A phenylalanine near the C-terminus, on one of the strands that make up much of the site, was the landmark of this target, a DUF424 domain-containing protein from unclassified archaea. The starting design, a 73-residue minibinder, laid its second and third helices across that site.

Target sequence: MHGLRRQVPHKNMIFSKTHKSGNELLLSACDSSLIGSKLTNGEGGVIEVSENFYGNTETTPEQLLILIRSATIVNLLGQETIKAAAENKICTPENIITIQGVPHAQIFRIF

Starting binder: MASKRATAERRWRELRRALRRAARRRGDPKEERAVERFLRFADRLVEQGEDADDILEMLLAYYISISEKLKRQ

Predicted structure:
């Protein structure tokens, strides 16, 4: 006999993955709830939010900030992910766009 | 050479041209350099065995981002 309580839905987490080639290290990170979603601005193609690109490794806000410091390209998708990254001040209103209500930023760092 | 491979290569070429064109319309040389840097990186990831469709989605996202910024100009 099962109890009447159901698990509260899991908190939306941050997933991330690093992609390295040559002198570039791309950090991709997104809200875990976005994996498998399809996003469009109505004028171009449809973006499928891929686990292969954004990863499936749970990443705390603190861990995300550490990863950002070593990345040369940073790709952020989702409100929780961008909020966590804000401490590094790499996200400005000018470099954030919104796709179907989902914030997105891609930042190229100069060292 | 498989038909799927030829189709993917065509999609890559078309998106690369579109991304470059959008960057030129932005009128910012730094954005044009960023696009070229990103395209080189994307090419290398595919050569290393990253799934070309996943990288294509990444390029499409960048194109949409530039397109949204163009609307603000």
């Amino acid at each position: 006999m099962h109890g009447l309580r159901r698990q509260v839905p899991h908190k939306n987490m941050i997933f991330s993955k690093t992609h390295k080639s040559g002198n570039e290290l791309l950090l991709s990170a997104c809200d875990s709830s976005l994996i498998g979603s399809k996003l469009t601005n109505g004028e171009g193609g449809v973006i499928e939010v891929s686990e292969n690109f954004y990863g499936n490794t749970e990443t705390t806000p603190e861990q995300l900030l550490i990863l950002i410091r070593s990345a040369t390209i940073v790709n952020l998708l989702g409100q929780e992910t961008i909020k966590a990254a804000a401490e590094n001040k790499i996200c400005t209103p000018e470099n954030i766009i919104t796709i179907q209500g989902v914030p997105h930023a891609q930042i190229f760092r100069i060292f | 050479m498989a038909s799927k491979r030829a189709t993917a290569e065509r999609r890559w070429r078309e998106l690369r041209r579109a991304l470059r064109r959008a960057a030129r319309r932005r009128g910012d040389p730094k954005e044009e350099r960023a696009v070229e840097r990103f395209l080189r990186f994307a090419d290398r990831l595919v050569e290393q065995g990253e799934d070309a469709d996943d990288i294509l989605e990444m390029l499409l996202a960048y194109y949409i981002s530039i397109s949204e910024k163009l609307k603000r100009q």

All structures were models, and every effect on binding was predicted by scoring them, not measured. Each design was made from and compared with the template, meaning the best binder up to that point. Substitutions were always in the binder, and target residues are labelled as such.

Design 1 was E57->V/E68->Y. E57 had only grazed target I47 and E48, while E68 hydrogen-bonded to target N41 and lay against I97. The pair underperformed in silico. V57 stayed peripheral, and Y68 kept the I97 contact but lost the hydrogen bond, which may account for some of the drop.

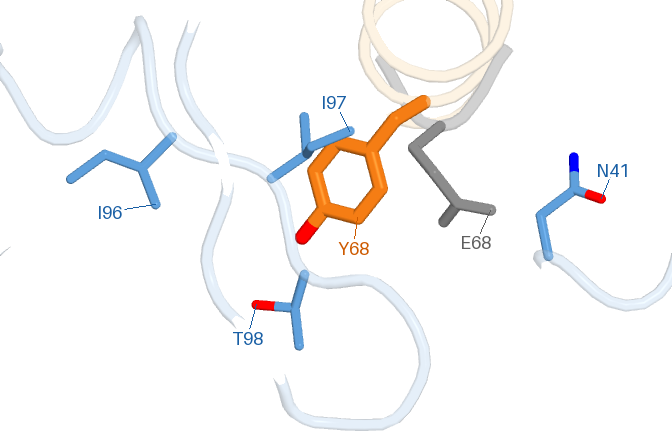
E68->Y beside target N41 and I97, with the old side chain in gray, the new one in orange and target residues in blue. Dashes in these pictures mark polar contacts in a single prediction; only those that persist from model to model count as bonds in the text.

Design 2 tried R37->I/Y62->E. R37 had formed a salt bridge with target E24, hydrogen-bonded to the backbone of target T72 and R109, and shared target F108 with Y62. The predicted effect was strongly negative. I37 reached only target I110, and E62 traded F108 for a hydrogen bond to target Q106. Losing both the polar network and aromatic packing was the likely cost.

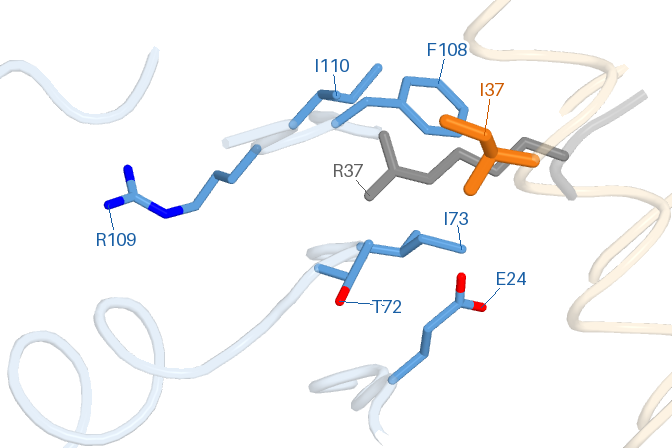
R37->I among target E24, T72, F108, R109 and I110.

Design 3, S67->P, replaced a serine that just brushed target N41. It was a much poorer predicted binder. P67 made no consistent contact, and its neighbor E68 lost its hold on target N41 and I97 and approached the like-charged target E43. Proline lacks the amide hydrogen a helix needs, so it probably distorted helix 3.

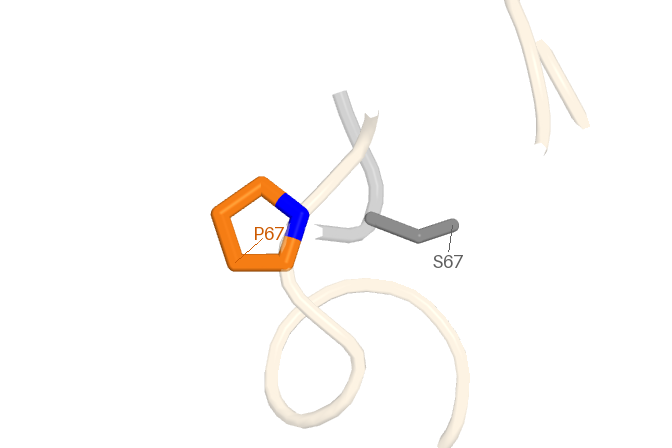
S67->P, with the old binder overlaid on the new pose and no target residue near enough to draw.

Design 4 made R37->A alone, at the arginine linking target E24, T72, F108 and R109. It underperformed badly in silico. A37 hardly reached E24, and binder E68 also lost its bond to target N41. This isolated the arginine's importance, which plausibly came from its length, charge and ability to donate hydrogen bonds.

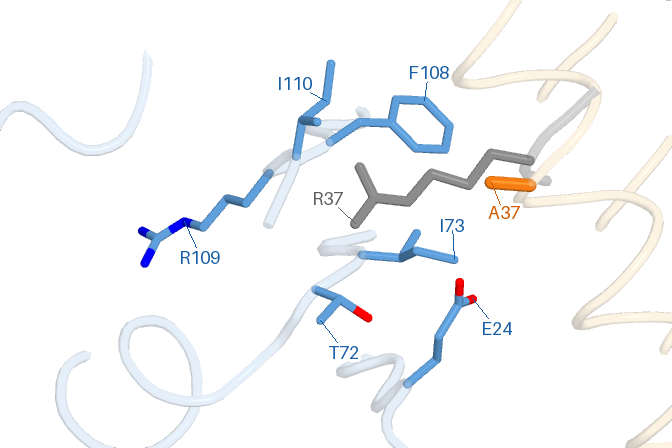
R37->A near target E24, T72, F108 and R109.

In design 5, F41->I/K71->N, the original phenylalanine had covered target H19, S21, E24, L26 and I73, and the lysine had paired with target E43. A large negative effect was predicted. I41 retained only target E24 and I73, N71 had no stable partner, and the binder shifted, breaking R37's backbone bonds. The broad ring may have helped seat helix 2, though the lost salt bridge could also have mattered.

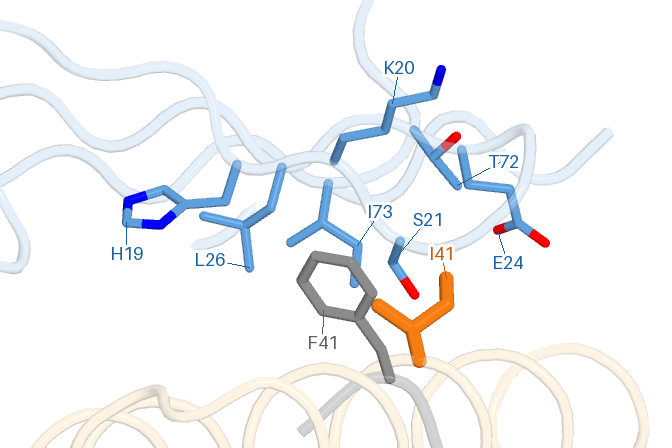
F41->I over target H19, S21, E24, L26 and I73.

Design 6, L60->G, removed a side chain resting on target I47. Predicted binding was essentially unchanged, and the template stayed. G60 made no lasting contact, while binder I64 picked up target G45 and V46. The leucine appeared dispensable.

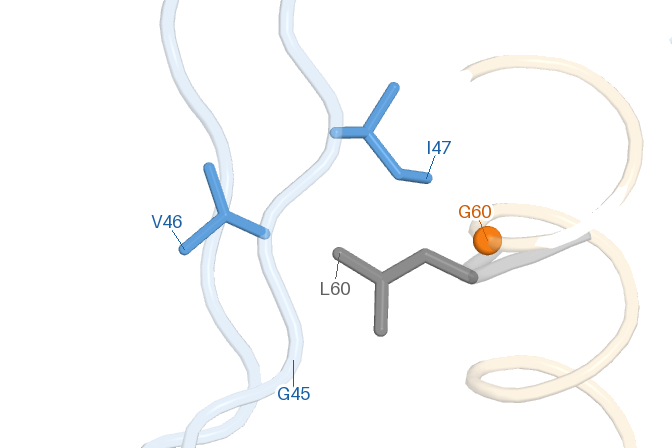
L60->G next to target G45, V46 and I47.

Design 7 combined L45->Y/I64->L. L45 had touched target H19, and I64 had nestled among target N41, I47 and I99. The result was a poorer predicted binder. Y45 added a hydrogen bond to H19, but L64 kept only I47. Leucine branches farther from the backbone than isoleucine and may have fitted less well, although neither substitution was tested alone.

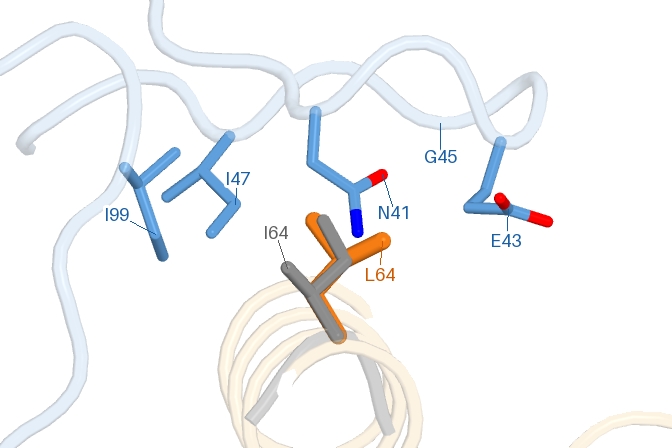
I64->L among target N41, I47 and I99.

Design 8 was A61->S, at an alanine in marginal contact with target I47 and H104. It outperformed the template in silico and replaced it. S61 hydrogen-bonded to target N75, suggesting that a small hydroxyl could satisfy a polar group here without crowding the interface.

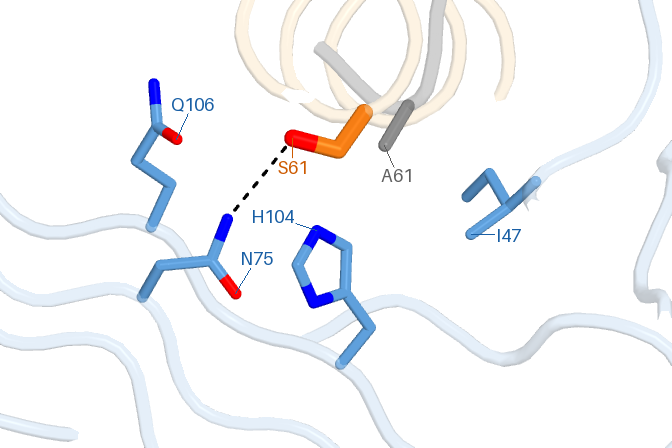
A61->S with target I47, N75, H104 and Q106.

Design 9 introduced A34->V/F38->W. Both original residues had leaned on target F108, and F38 also on target I73. The predicted effect was negative. The replacements kept those contacts and W38 added target L26, while binder L45 and L60 lost contacts farther away. The extra bulk may have altered how the helices sat.

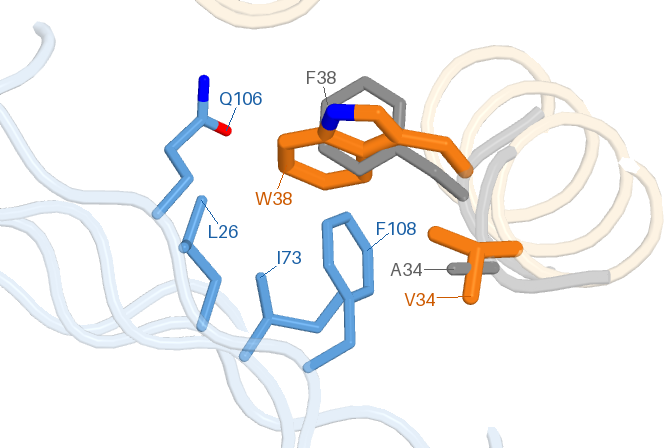
F38->W and A34->V beside target L26, I73 and F108.

For design 10, A34->N/I64->V, the alanine had met target F108 and the isoleucine target N41, I47 and I99. This was a better predicted binder and became the template. N34 stayed on F108, V64 contacted target G45, I47 and I99, and S61 gained a hydrogen bond to target H104. Valine kept isoleucine's beta branch in less space, perhaps letting helix 3 settle, but N34 could share the credit.

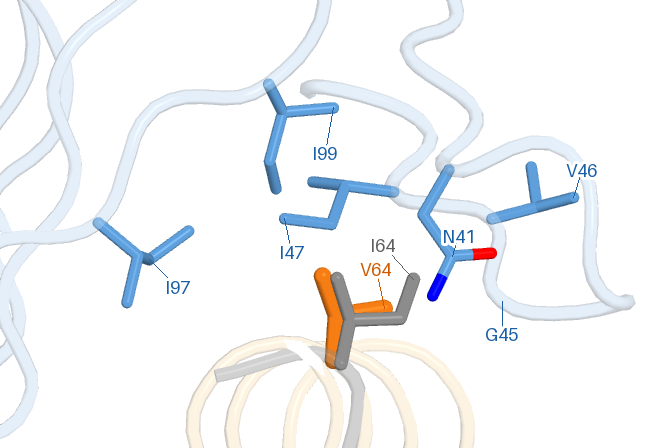
I64->V among target N41, G45, I47 and I99.

Design 11, Q48->Y/E68->R, changed the hydrogen-bond partners of target S21 and N41, respectively. In silico it underperformed by a wide margin. Y48 scarcely met S21, R68 kept only its contact with target I97, and binder R72 lost its bonds to the target backbone. Giving up polar contacts on both helices probably contributed.

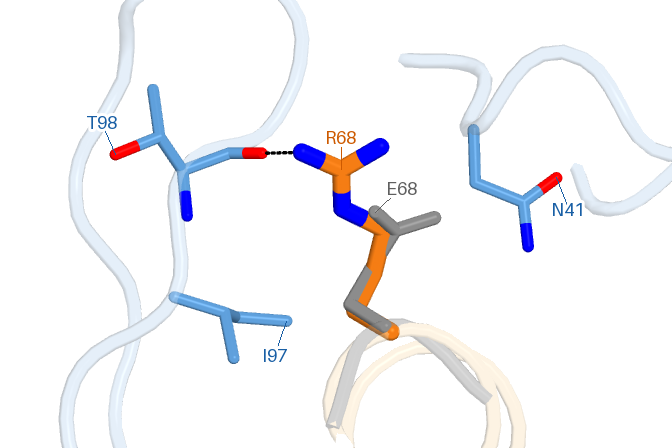
E68->R near target N41, I97 and T98.

Design 12 made only E68->N, at the glutamate that engaged target N41 and I97. Its predicted effect was negative. N68 preserved both interactions and added a bond to the backbone of target T98, although binder F41 left target I73. The local contacts did not explain the result; glutamate's charge or helix propensity may have mattered.

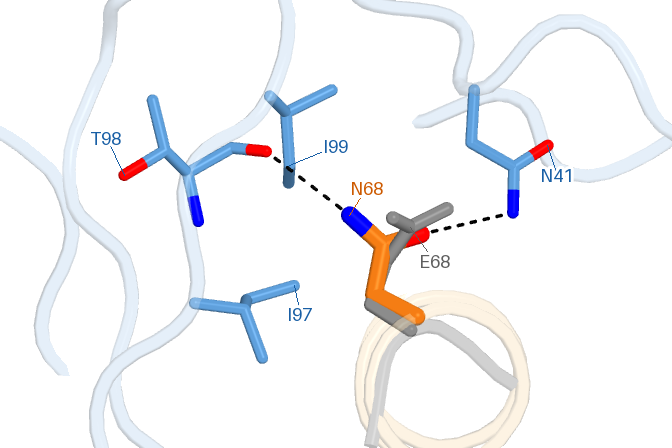
E68->N with target N41, I97 and T98.

Design 13 was N34->E/M58->A. N34 had lain on target F108, and M58 on target L26 and F53. It performed about as well as the template in silico and was not kept. E34 still met F108, and A58 kept F53 but not L26, so neither position seemed very demanding.

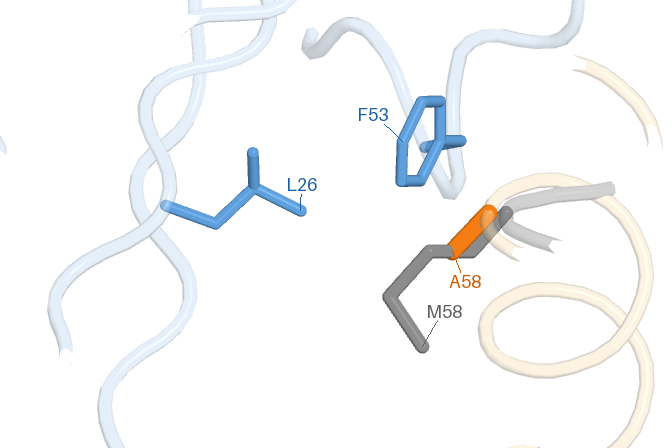
M58->A facing target L26 and F53.

Design 14 paired F38->M/L60->A. F38 had contacted target I73 and F108, whereas L60 by then only skimmed target V46. The predicted effect was positive, making this the new template. M38 bridged target L26 and F108, A60 remained marginal, and binder S61 and Y63 made new contacts with target I47 and E43, respectively. Flexible methionine may have fitted better than a rigid ring. The earlier neutral L60->G pointed toward position 38, without proving it responsible.

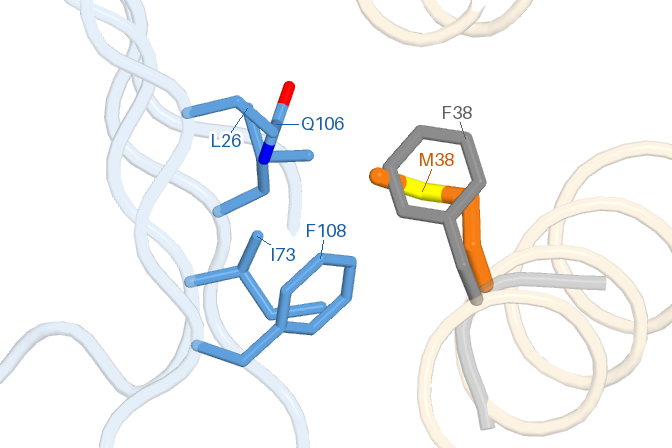
F38->M among target L26, I73, Q106 and F108.

Design 15 tested D54->M/S65->Y. D54 had a salt bridge with target K17 and touched N52, while S65 sat loosely near target I97, H104 and Q106. The predicted effect was neutral, so neither was adopted. M54 exchanged the salt bridge for packing against target H19 and F53. Y65 spread over target N95, I97 and H104 through Q106, bonding to the N95 backbone. Losses, including V64's contact with target I99, may have offset these gains.

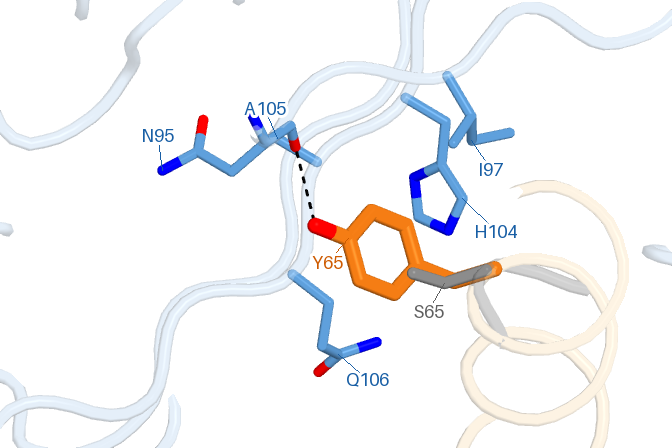
S65->Y against target N95, I97, H104, A105 and Q106.

Design 16, D54->M/K69->Y, changed the same partner of target K17 along with a lysine lying on target N95 and I97. Again the template stood, with no clear change in predicted binding. M54 contacted target H19, N52 and F53, and Y69 only grazed I97. Hydrophobic packing at 54 seemed able to stand in for the salt bridge.

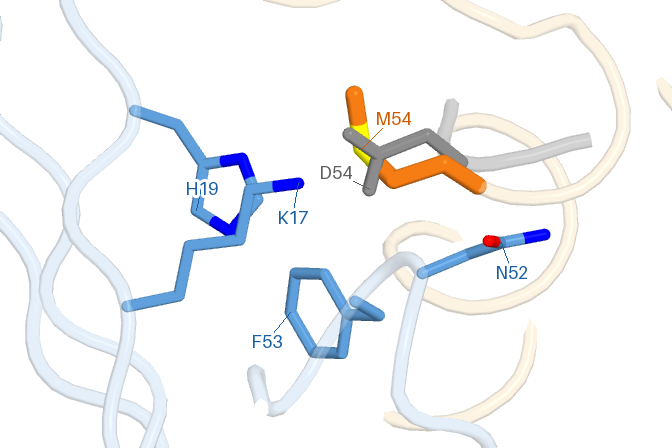
D54->M beside target K17, H19, N52 and F53.

Design 17 was Y62->R/R72->Y. Y62 had rested on target Q106 and F108, and R72 had hydrogen-bonded to the backbone of target P93 and I96. It proved a far poorer predicted binder. R62 turned to target N95 and I97, Y72 found no steady partner, and the binder moved. Either loss could have unseated helix 3.

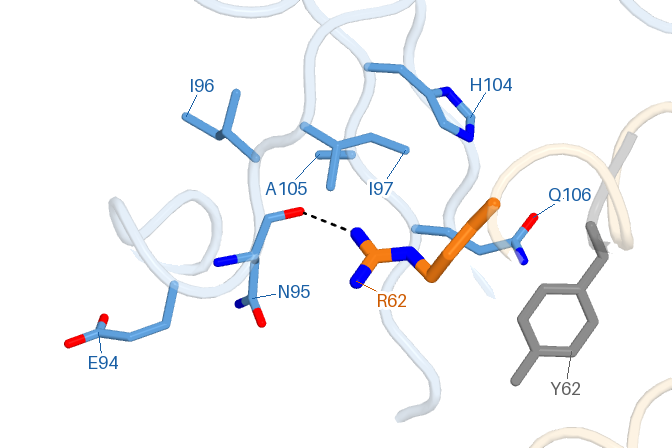
Y62->R near target N95, I97 and Q106, with the old binder overlaid on the new pose.

The best overall was design 14, carrying A34->N/F38->M/L60->A/A61->S/I64->V. It far outperformed the starting binder in silico, with a confidently modelled interface.

Final binder: MASKRATAERRWRELRRALRRAARRRGDPKEERNVERMLRFADRLVEQGEDADDILEMLASYYVSISEKLKRQ

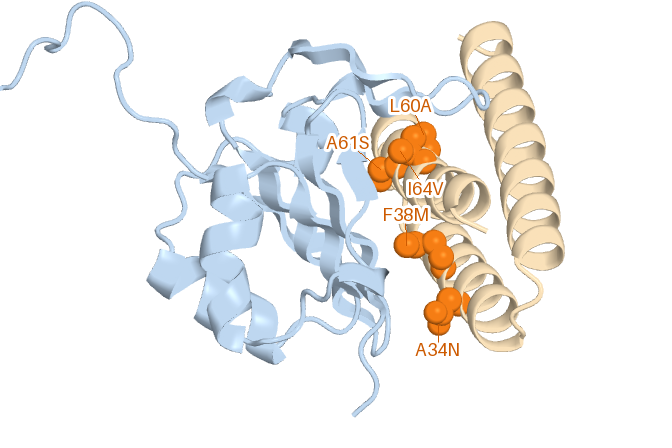
The final complex, with the target in pale blue, the binder in pale orange and side chains that differ from the start as orange spheres.

The predictions favored a binder with arginine at 37, reaching target E24 and the nearby backbone, a small hydroxyl at 61 for target N75, and glutamate at 68 beside target N41 and I97. Single substitutions supported all of these. Paired substitutions more tentatively favored a flexible hydrophobe at 38 between target L26 and F108, aromatics at 41 over target H19 and L26 and at 62 on F108, and a compact beta-branched residue at 64 against target I47 and I99. They also argued for keeping binder Q48 and R72 as hydrogen-bond donors, while positions 34, 54, 58 and 60 looked tolerant. The predictions disfavored removing R37, putting proline in helix 3 and, less certainly, placing tryptophan at 38 or leucine at 64.